# Side-chain swaps in a minibinder against a Snodgrassella pyrophosphokinase

The target is 2-amino-4-hydroxy-6-hydroxymethyldihydropteridine pyrophosphokinase from Snodgrassella, an enzyme of folate biosynthesis. The site consists mainly of two loops and the neighboring strands.

Target sequence: MNTMTAVIALGANLNNPRQQVEAAMAALNQLTGVRVKAISPLYKTKPVGLTEQPDFVNAVVLVHTTLSALELLRALLKLEEQLGRVRDVPNGPRVIDLDLIDYHHQIFNDTDLVLPHPRAHERAFVMTPLAAIAPYYVIGTHGSASTLAAKLLKAQPDAVTIIADGQD

Starting minibinder, 88 residues: SYRLTPKEKKQAVAWIQAMLNAVEHFRDEVRKKDLSGALKAYFLRQADEIEALLKQARSLAKQRKDIKAIMNEISTKWDATFEYGMEQ

Co-folded model of the target and the binder:
Amino acid sequence: MNTMTAVIALGANLNNPRQQVEAAMAALNQLTGVRVKAISPLYKTKPVGLTEQPDFVNAVVLVHTTLSALELLRALLKLEEQLGRVRDVPNGPRVIDLDLIDYHHQIFNDTDLVLPHPRAHERAFVMTPLAAIAPYYVIGTHGSASTLAAKLLKAQPDAVTIIADGQD
Amino acid sequence: SYRLTPKEKKQAVAWIQAMLNAVEHFRDEVRKKDLSGALKAYFLRQADEIEALLKQARSLAKQRKDIKAIMNEISTKWDATFEYGMEQ
Repeated sequence: MNTMTAVIALGANLNNPRQQVEAAMAALNQLTGVRVKAISPLYKTKPVGLTEQPDFVNAVVLVHTTLSALELLRALLKLEEQLGRVRDVPNGPRVIDLDLIDYHHQIFNDTDLVLPHPRAHERAFVMTPLAAIAPYYVIGTHGSASTLAAKLLKAQPDAVTIIADGQD
Repeated sequence: SYRLTPKEKKQAVAWIQAMLNAVEHFRDEVRKKDLSGALKAYFLRQADEIEALLKQARSLAKQRKDIKAIMNEISTKWDATFEYGMEQ
């Protein structure tokens, strides 16, 4: 069975967000047909637009998978729901966001699946972690992770801050 | 399944042409980086092979032929290229 490479972005800003991101990585690696192959450092980022949200912890992982792109997306959505929502409020914020960024360098453009993620190349909290583990990874037609991350950080130098591993 | 619609052809040709541009940007990055000679040679060889496949895919797409297999081959070469680079 051939495996495909996929890029998954993780983000959390509630309920001990570092722990939530780390738990989500472990859960991803336990999914049938998914194995985490590379884990970026964790980064602290400020929320965009909403001033009352706490800072995010973001990371990117590369996985090998035997799932189709749609099956992987649906597995990620199910995992987000299993990890729950804050305060058990309908439509309340999730504890963790799992975004499928790219799958096997393929284009998907249908109602249920748009890949590469249409805004990933504009997001320092995706491109910077990806560049840390795969600087030459090309996102669609937008360029490599390292080039995109550098462009984004030149525009906003404090967009992301690395969180030191092993602290505490 | 066997032939692209006119809309699919337009989208595929545009995507493939943009991917050819992305290969050229990848080459430029490789040439500028302080990489070992062996890794640099490997990346540039992979870029040449991917470019050749993209040109073949573009020709097929312009004829409205099925490009799924060759696009999957291109994707597989990118995956292998990045995996090799990560191991160095």

One target loop carries His104, His105 and Ile107, and the other Tyr136, Val138, Gly140 and Thr141. The binder meets them with helices 1 and 3. All structures and outcomes here are computed predictions, and none is measured. Each candidate makes one swap in the working design, the best binder so far, and is compared with it.

## Candidate 1: Glu29Leu

Glu29Leu, in binder helix 1, is predicted to be deleterious. The glutamate hydrogen-bonds to target Ser144 and Thr147, and with leucine the model finds no reliable placement for the binder. A hydrocarbon side chain cannot make those bonds, which may explain the loss. Glu29 stays.

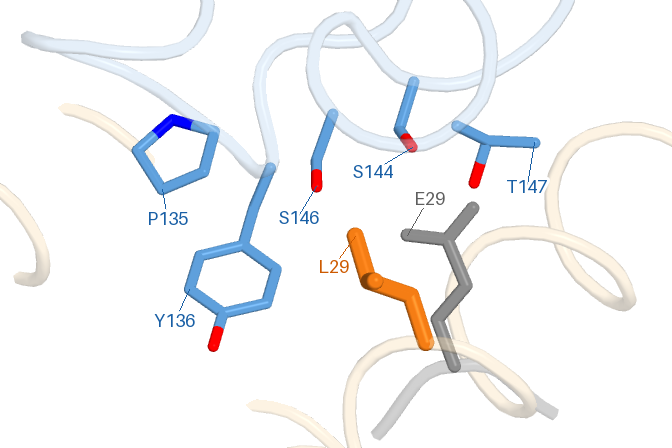
Glu29Leu near target Tyr136, Ser144 and Thr147, with the old side chain gray, the new one orange and target residues blue. These views use one predicted model apiece and draw its polar contacts as dashes; only those that persist from model to model count as bonds in the text.

## Candidate 2: Phe26Asn

Phe26Asn, also in helix 1, scores below the working design and is dropped. Phenylalanine rests against target Tyr136, whereas the asparagine variant has an uncertain position. A small polar amide is probably a poor substitute for contact between two aromatic rings.

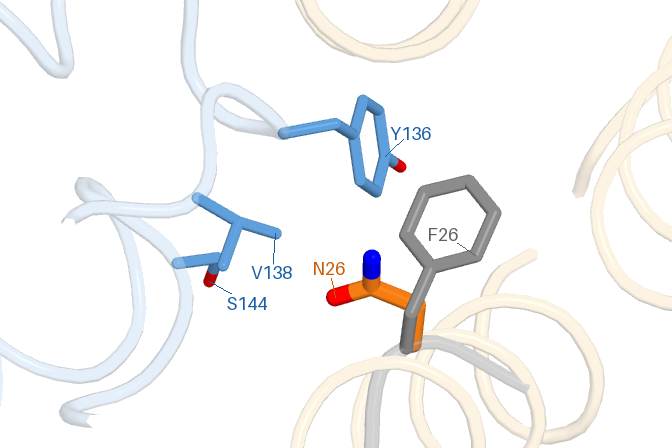
Phe26Asn laid onto the earlier design's pose, beside target Tyr136, Val138 and Ser144.

## Candidate 3: Trp78Tyr

In helix 3, Trp78Tyr is predicted to be neutral. Tryptophan lies against target His105 and Val138, while tyrosine contacts target Tyr136 and hydrogen-bonds to its backbone. The binder shifts: among other changes, its Gln11 gains a hydrogen bond to target Asn109, and its Glu29 loses those to Ser144 and Thr147. Gains and losses appear to cancel, and the swap is not kept.

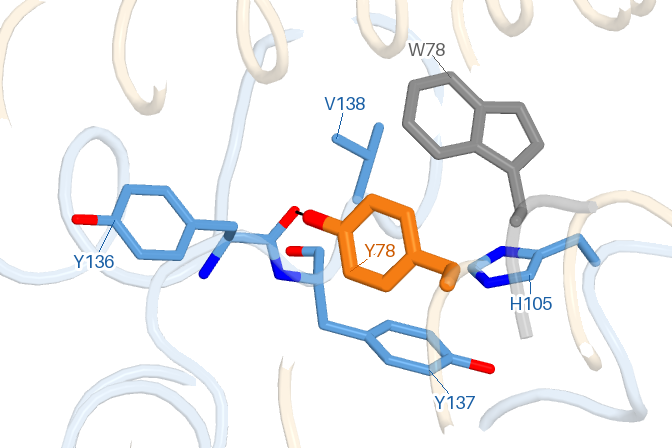
Trp78Tyr with target His105, Tyr136, Tyr137 and Val138.

## Candidate 4: Ala18His

The calculation disfavors Ala18His in helix 1. Alanine's methyl group touches target Thr141, and with histidine no dependable complex emerges. The ring may be too bulky this close to the loop, so alanine remains.

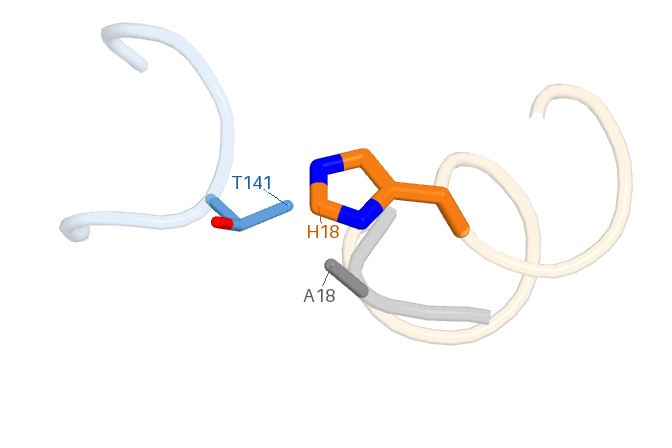
Ala18His beside target Thr141.

## Candidate 5: Ser75His

With Ser75His in helix 3, the design is less likely to bind, by the model. Serine sits against target His104 and hydrogen-bonds to its backbone. The variant cannot be placed with confidence, perhaps because a ring cannot approach the backbone as a small hydroxyl does. Serine is retained.

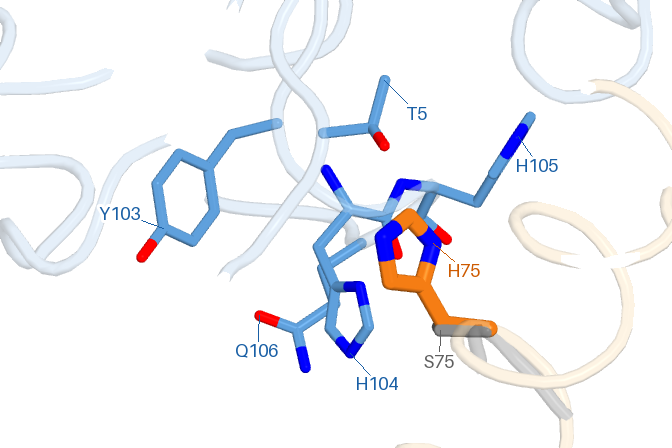
Ser75His laid onto the earlier design's pose, near target His104, His105 and Gln106.

## Candidate 6: Met86Arg

Met86Arg, toward the end of helix 3, scores below the working design. Methionine makes nonpolar contact with target Leu62 and Ala134. Arginine brings a charge to that patch, but the variant yields no trustworthy structure, so the cause is unclear. The working design is unchanged.

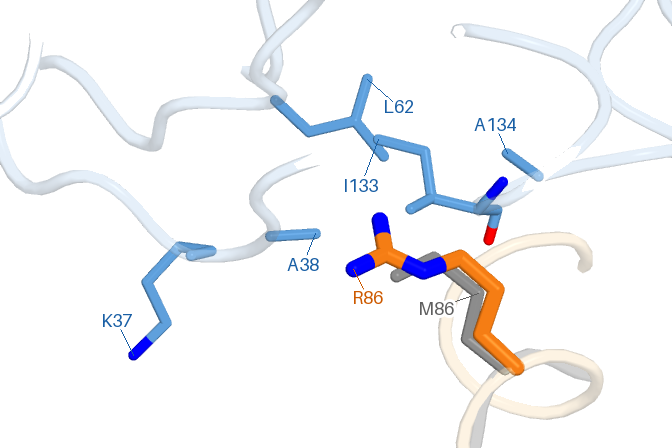
Met86Arg laid onto the earlier design's pose, near target Lys37, Leu62, Ile133 and Ala134.

## Candidate 7: Asp79Arg

Asp79Arg in helix 3 is disfavored by the calculation and set aside. Aspartate touches target Thr5 and hydrogen-bonds to its backbone and to target His104. With arginine, the binding mode is unresolved. Replacing a short, negative hydrogen-bond acceptor with a long, positive donor plausibly breaks these links.

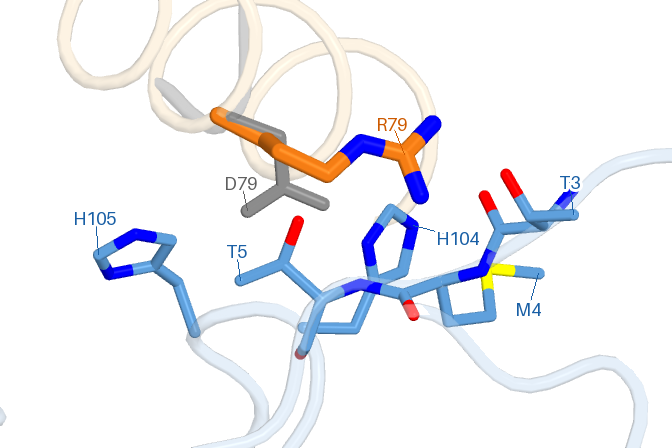
Asp79Arg laid onto the earlier design's pose, near target Thr5, His104 and His105.

## Candidate 8: Leu35Ser

Leu35Ser, in a binder loop, scores about level with the working design. Leucine only grazes target Tyr136, and serine makes no consistent contact, so there seems little to gain or lose. Leucine stays.

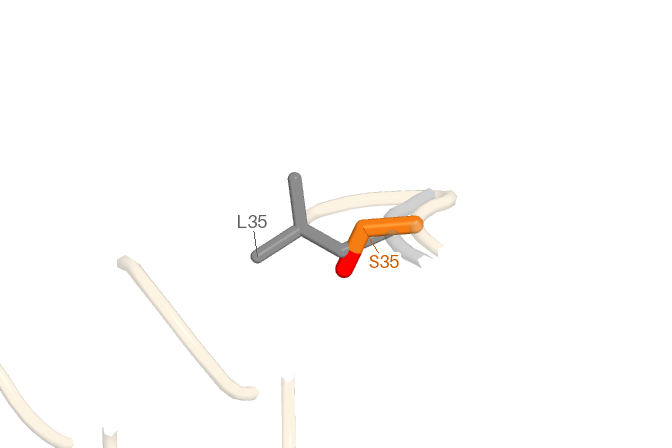
Leu35Ser, with the old binder laid onto the new pose and no target residue close enough to draw.

## Candidate 9: Ala22Glu

Ala22Glu in helix 1 is predicted to be deleterious. Alanine lightly brushes target Val138, Gly140 and Thr141, and the glutamate variant has no convincing docked arrangement. A larger, charged group may crowd this loop or lose its surrounding water without compensation. The starting sequence remains the working design.

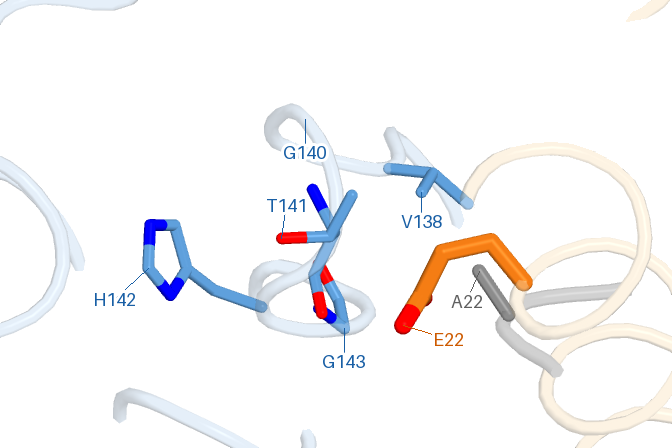
Ala22Glu facing target Val138, Gly140 and Thr141.

## Candidate 10: Trp78Met

Trp78Met scores far above the working design. Methionine keeps the contact with target His105 but gives up Val138. Farther along helix 3, binder Glu83 gains a hydrogen bond to target Thr5 and close contact with His64. Since tyrosine here is neutral, a slim, flexible chain may let the helix settle better than either aromatic does. The swap is carried forward.

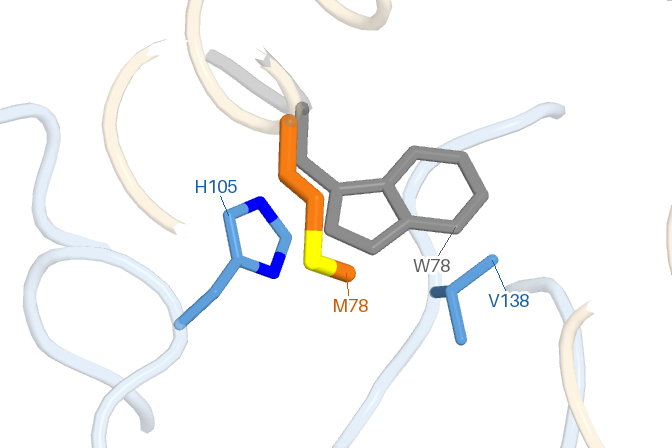
Trp78Met beside target His105 and Val138.

## Candidate 11: Trp15Gln

Trp15Gln in helix 1 is predicted to be beneficial. Tryptophan covers target Ile107, Gly140 and Thr141. Glutamine still touches Ile107 and Gly140 and adds a hydrogen bond to the backbone of target His105. That bond probably outweighs the lost ring surface, and Gln15 joins Met78 in the working design.

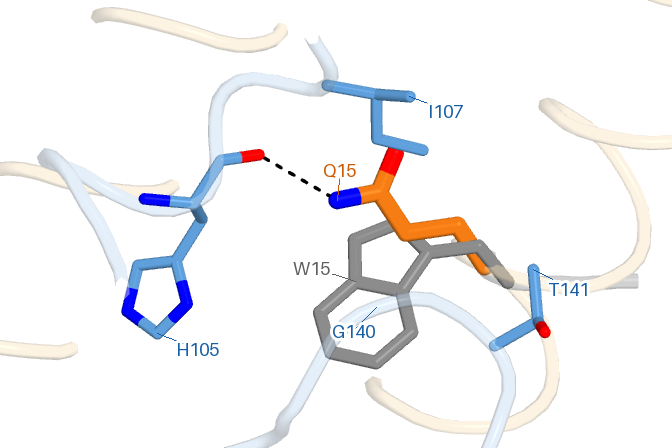
Trp15Gln, with the old binder laid onto the new pose, near target His105, Ile107, Gly140 and Thr141.

## Candidate 12: Ala18Leu

By the model, Ala18Leu makes binding less likely. In the current working design, alanine skims target Val138, Gly140, Thr141 and Gly143, while leucine makes only a glancing contact with Thr141. Its extra bulk earns no firm contact and may hold helix 1 away from the loop. Alanine is kept.

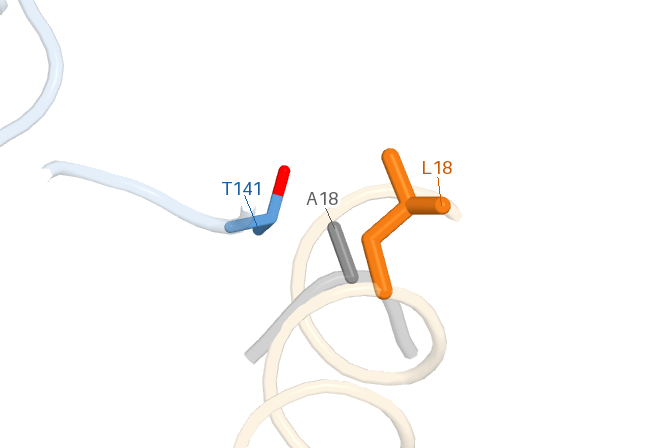
Ala18Leu, with the old binder laid onto the new pose, beside target Thr141.

## Candidate 13: Met86Arg

Met86Arg, now made alongside Met78 and Gln15, is favored by the calculation and adopted. Here methionine contacts target Ile133 and Ala134. Arginine lies along Ile133 and hydrogen-bonds to its backbone. Binder Asn72 also gains contact and a backbone hydrogen bond with target His104, and binder Ser75 bonds to target His105.

The same swap is disfavored in candidate 6. The intervening swaps may have positioned helix 3 so that arginine can reach a backbone carbonyl. A swap's outcome can therefore depend on the rest of the sequence.

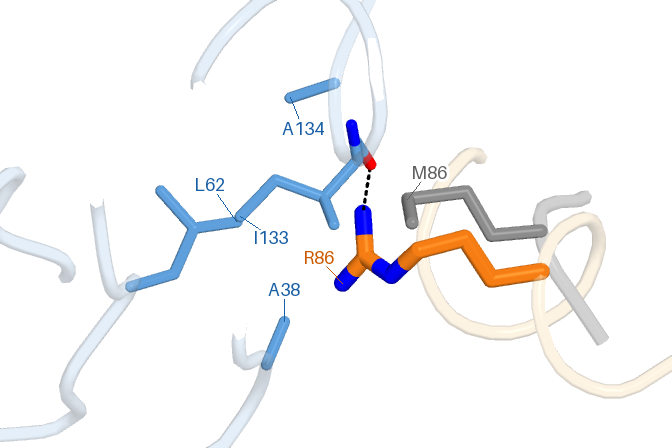
Met86Arg with target Ala38, Leu62, Ile133 and Ala134.

## Candidate 14: Thr76Leu

Thr76Leu in helix 3 is predicted to be neutral. Threonine's hydrogen bond to target His104 gives way to nonpolar contact with the same residue. Binder Asp79 and Glu83 gain bonds to target His105 and His64, respectively, while binder Asn72 rearranges on His104 and loses its bond to target Gln106. The trade looks even, and threonine stays.

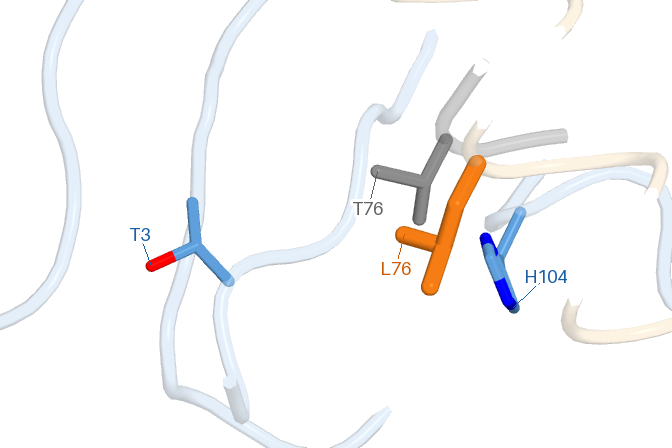
Thr76Leu near target Thr3 and His104.

## Candidate 15: Ala18His

Ala18His, repeated in the current working design, scores far below it and is discarded. Where alanine lightly touches the loop around target Thr141, histidine presses on target Ile107 and Gly140, and the binder shifts. Binder Glu29 and Lys33 gain contacts, but Ala14, Gln15 and Met19 lose theirs with target Thr141, Gly140 and His105, respectively. The ring seems to lever helix 1 out of place, consistent with both earlier enlargements here.

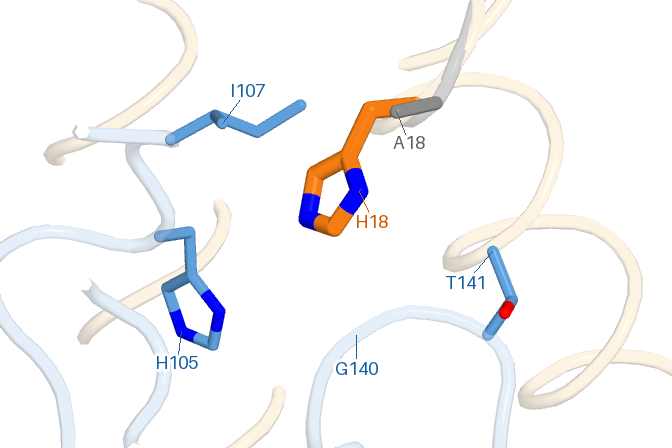
Ala18His, with the old binder laid onto the new pose, near target His105, Ile107, Gly140 and Thr141.

## The design with Trp78Met, Trp15Gln and Met86Arg

Candidate 13 is the best overall. It scores far above the start, and its interface is predicted with confidence.

Final sequence: SYRLTPKEKKQAVAQIQAMLNAVEHFRDEVRKKDLSGALKAYFLRQADEIEALLKQARSLAKQRKDIKAIMNEISTKMDATFEYGREQ

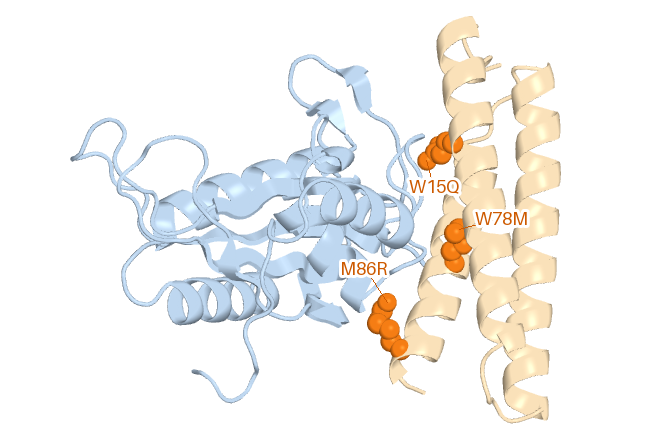
The final complex, with the target pale blue, the binder pale orange and the side chains changed by Trp15Gln, Trp78Met and Met86Arg as orange spheres.

## What this target wants from a binder

The predictions favor polar side chains that reach the target's backbone: binder Gln15 to His105, Ser75 to His104 and, with Met78 and Gln15 present, Arg86 to Ile133. Helix 3 extends this network, with Asn72 and Thr76 bonding to target His104, Asp79 bonding to target Thr5, and Glu83 forming a salt bridge with target Lys37.

For nonpolar contact, the favored design sets binder Phe26 and Phe82 against target Tyr136, and binder Met19 against target His105 and Val138. The largest predicted gain comes from flexible methionine in place of tryptophan at binder position 78.

The calculation prefers alanine at binder positions 18 and 22, facing the target's Gly140 loop. It disfavors added bulk there or at 75, asparagine in place of the ring at 26, charge reversal at 79 and, at least in the starting design, leucine at 29.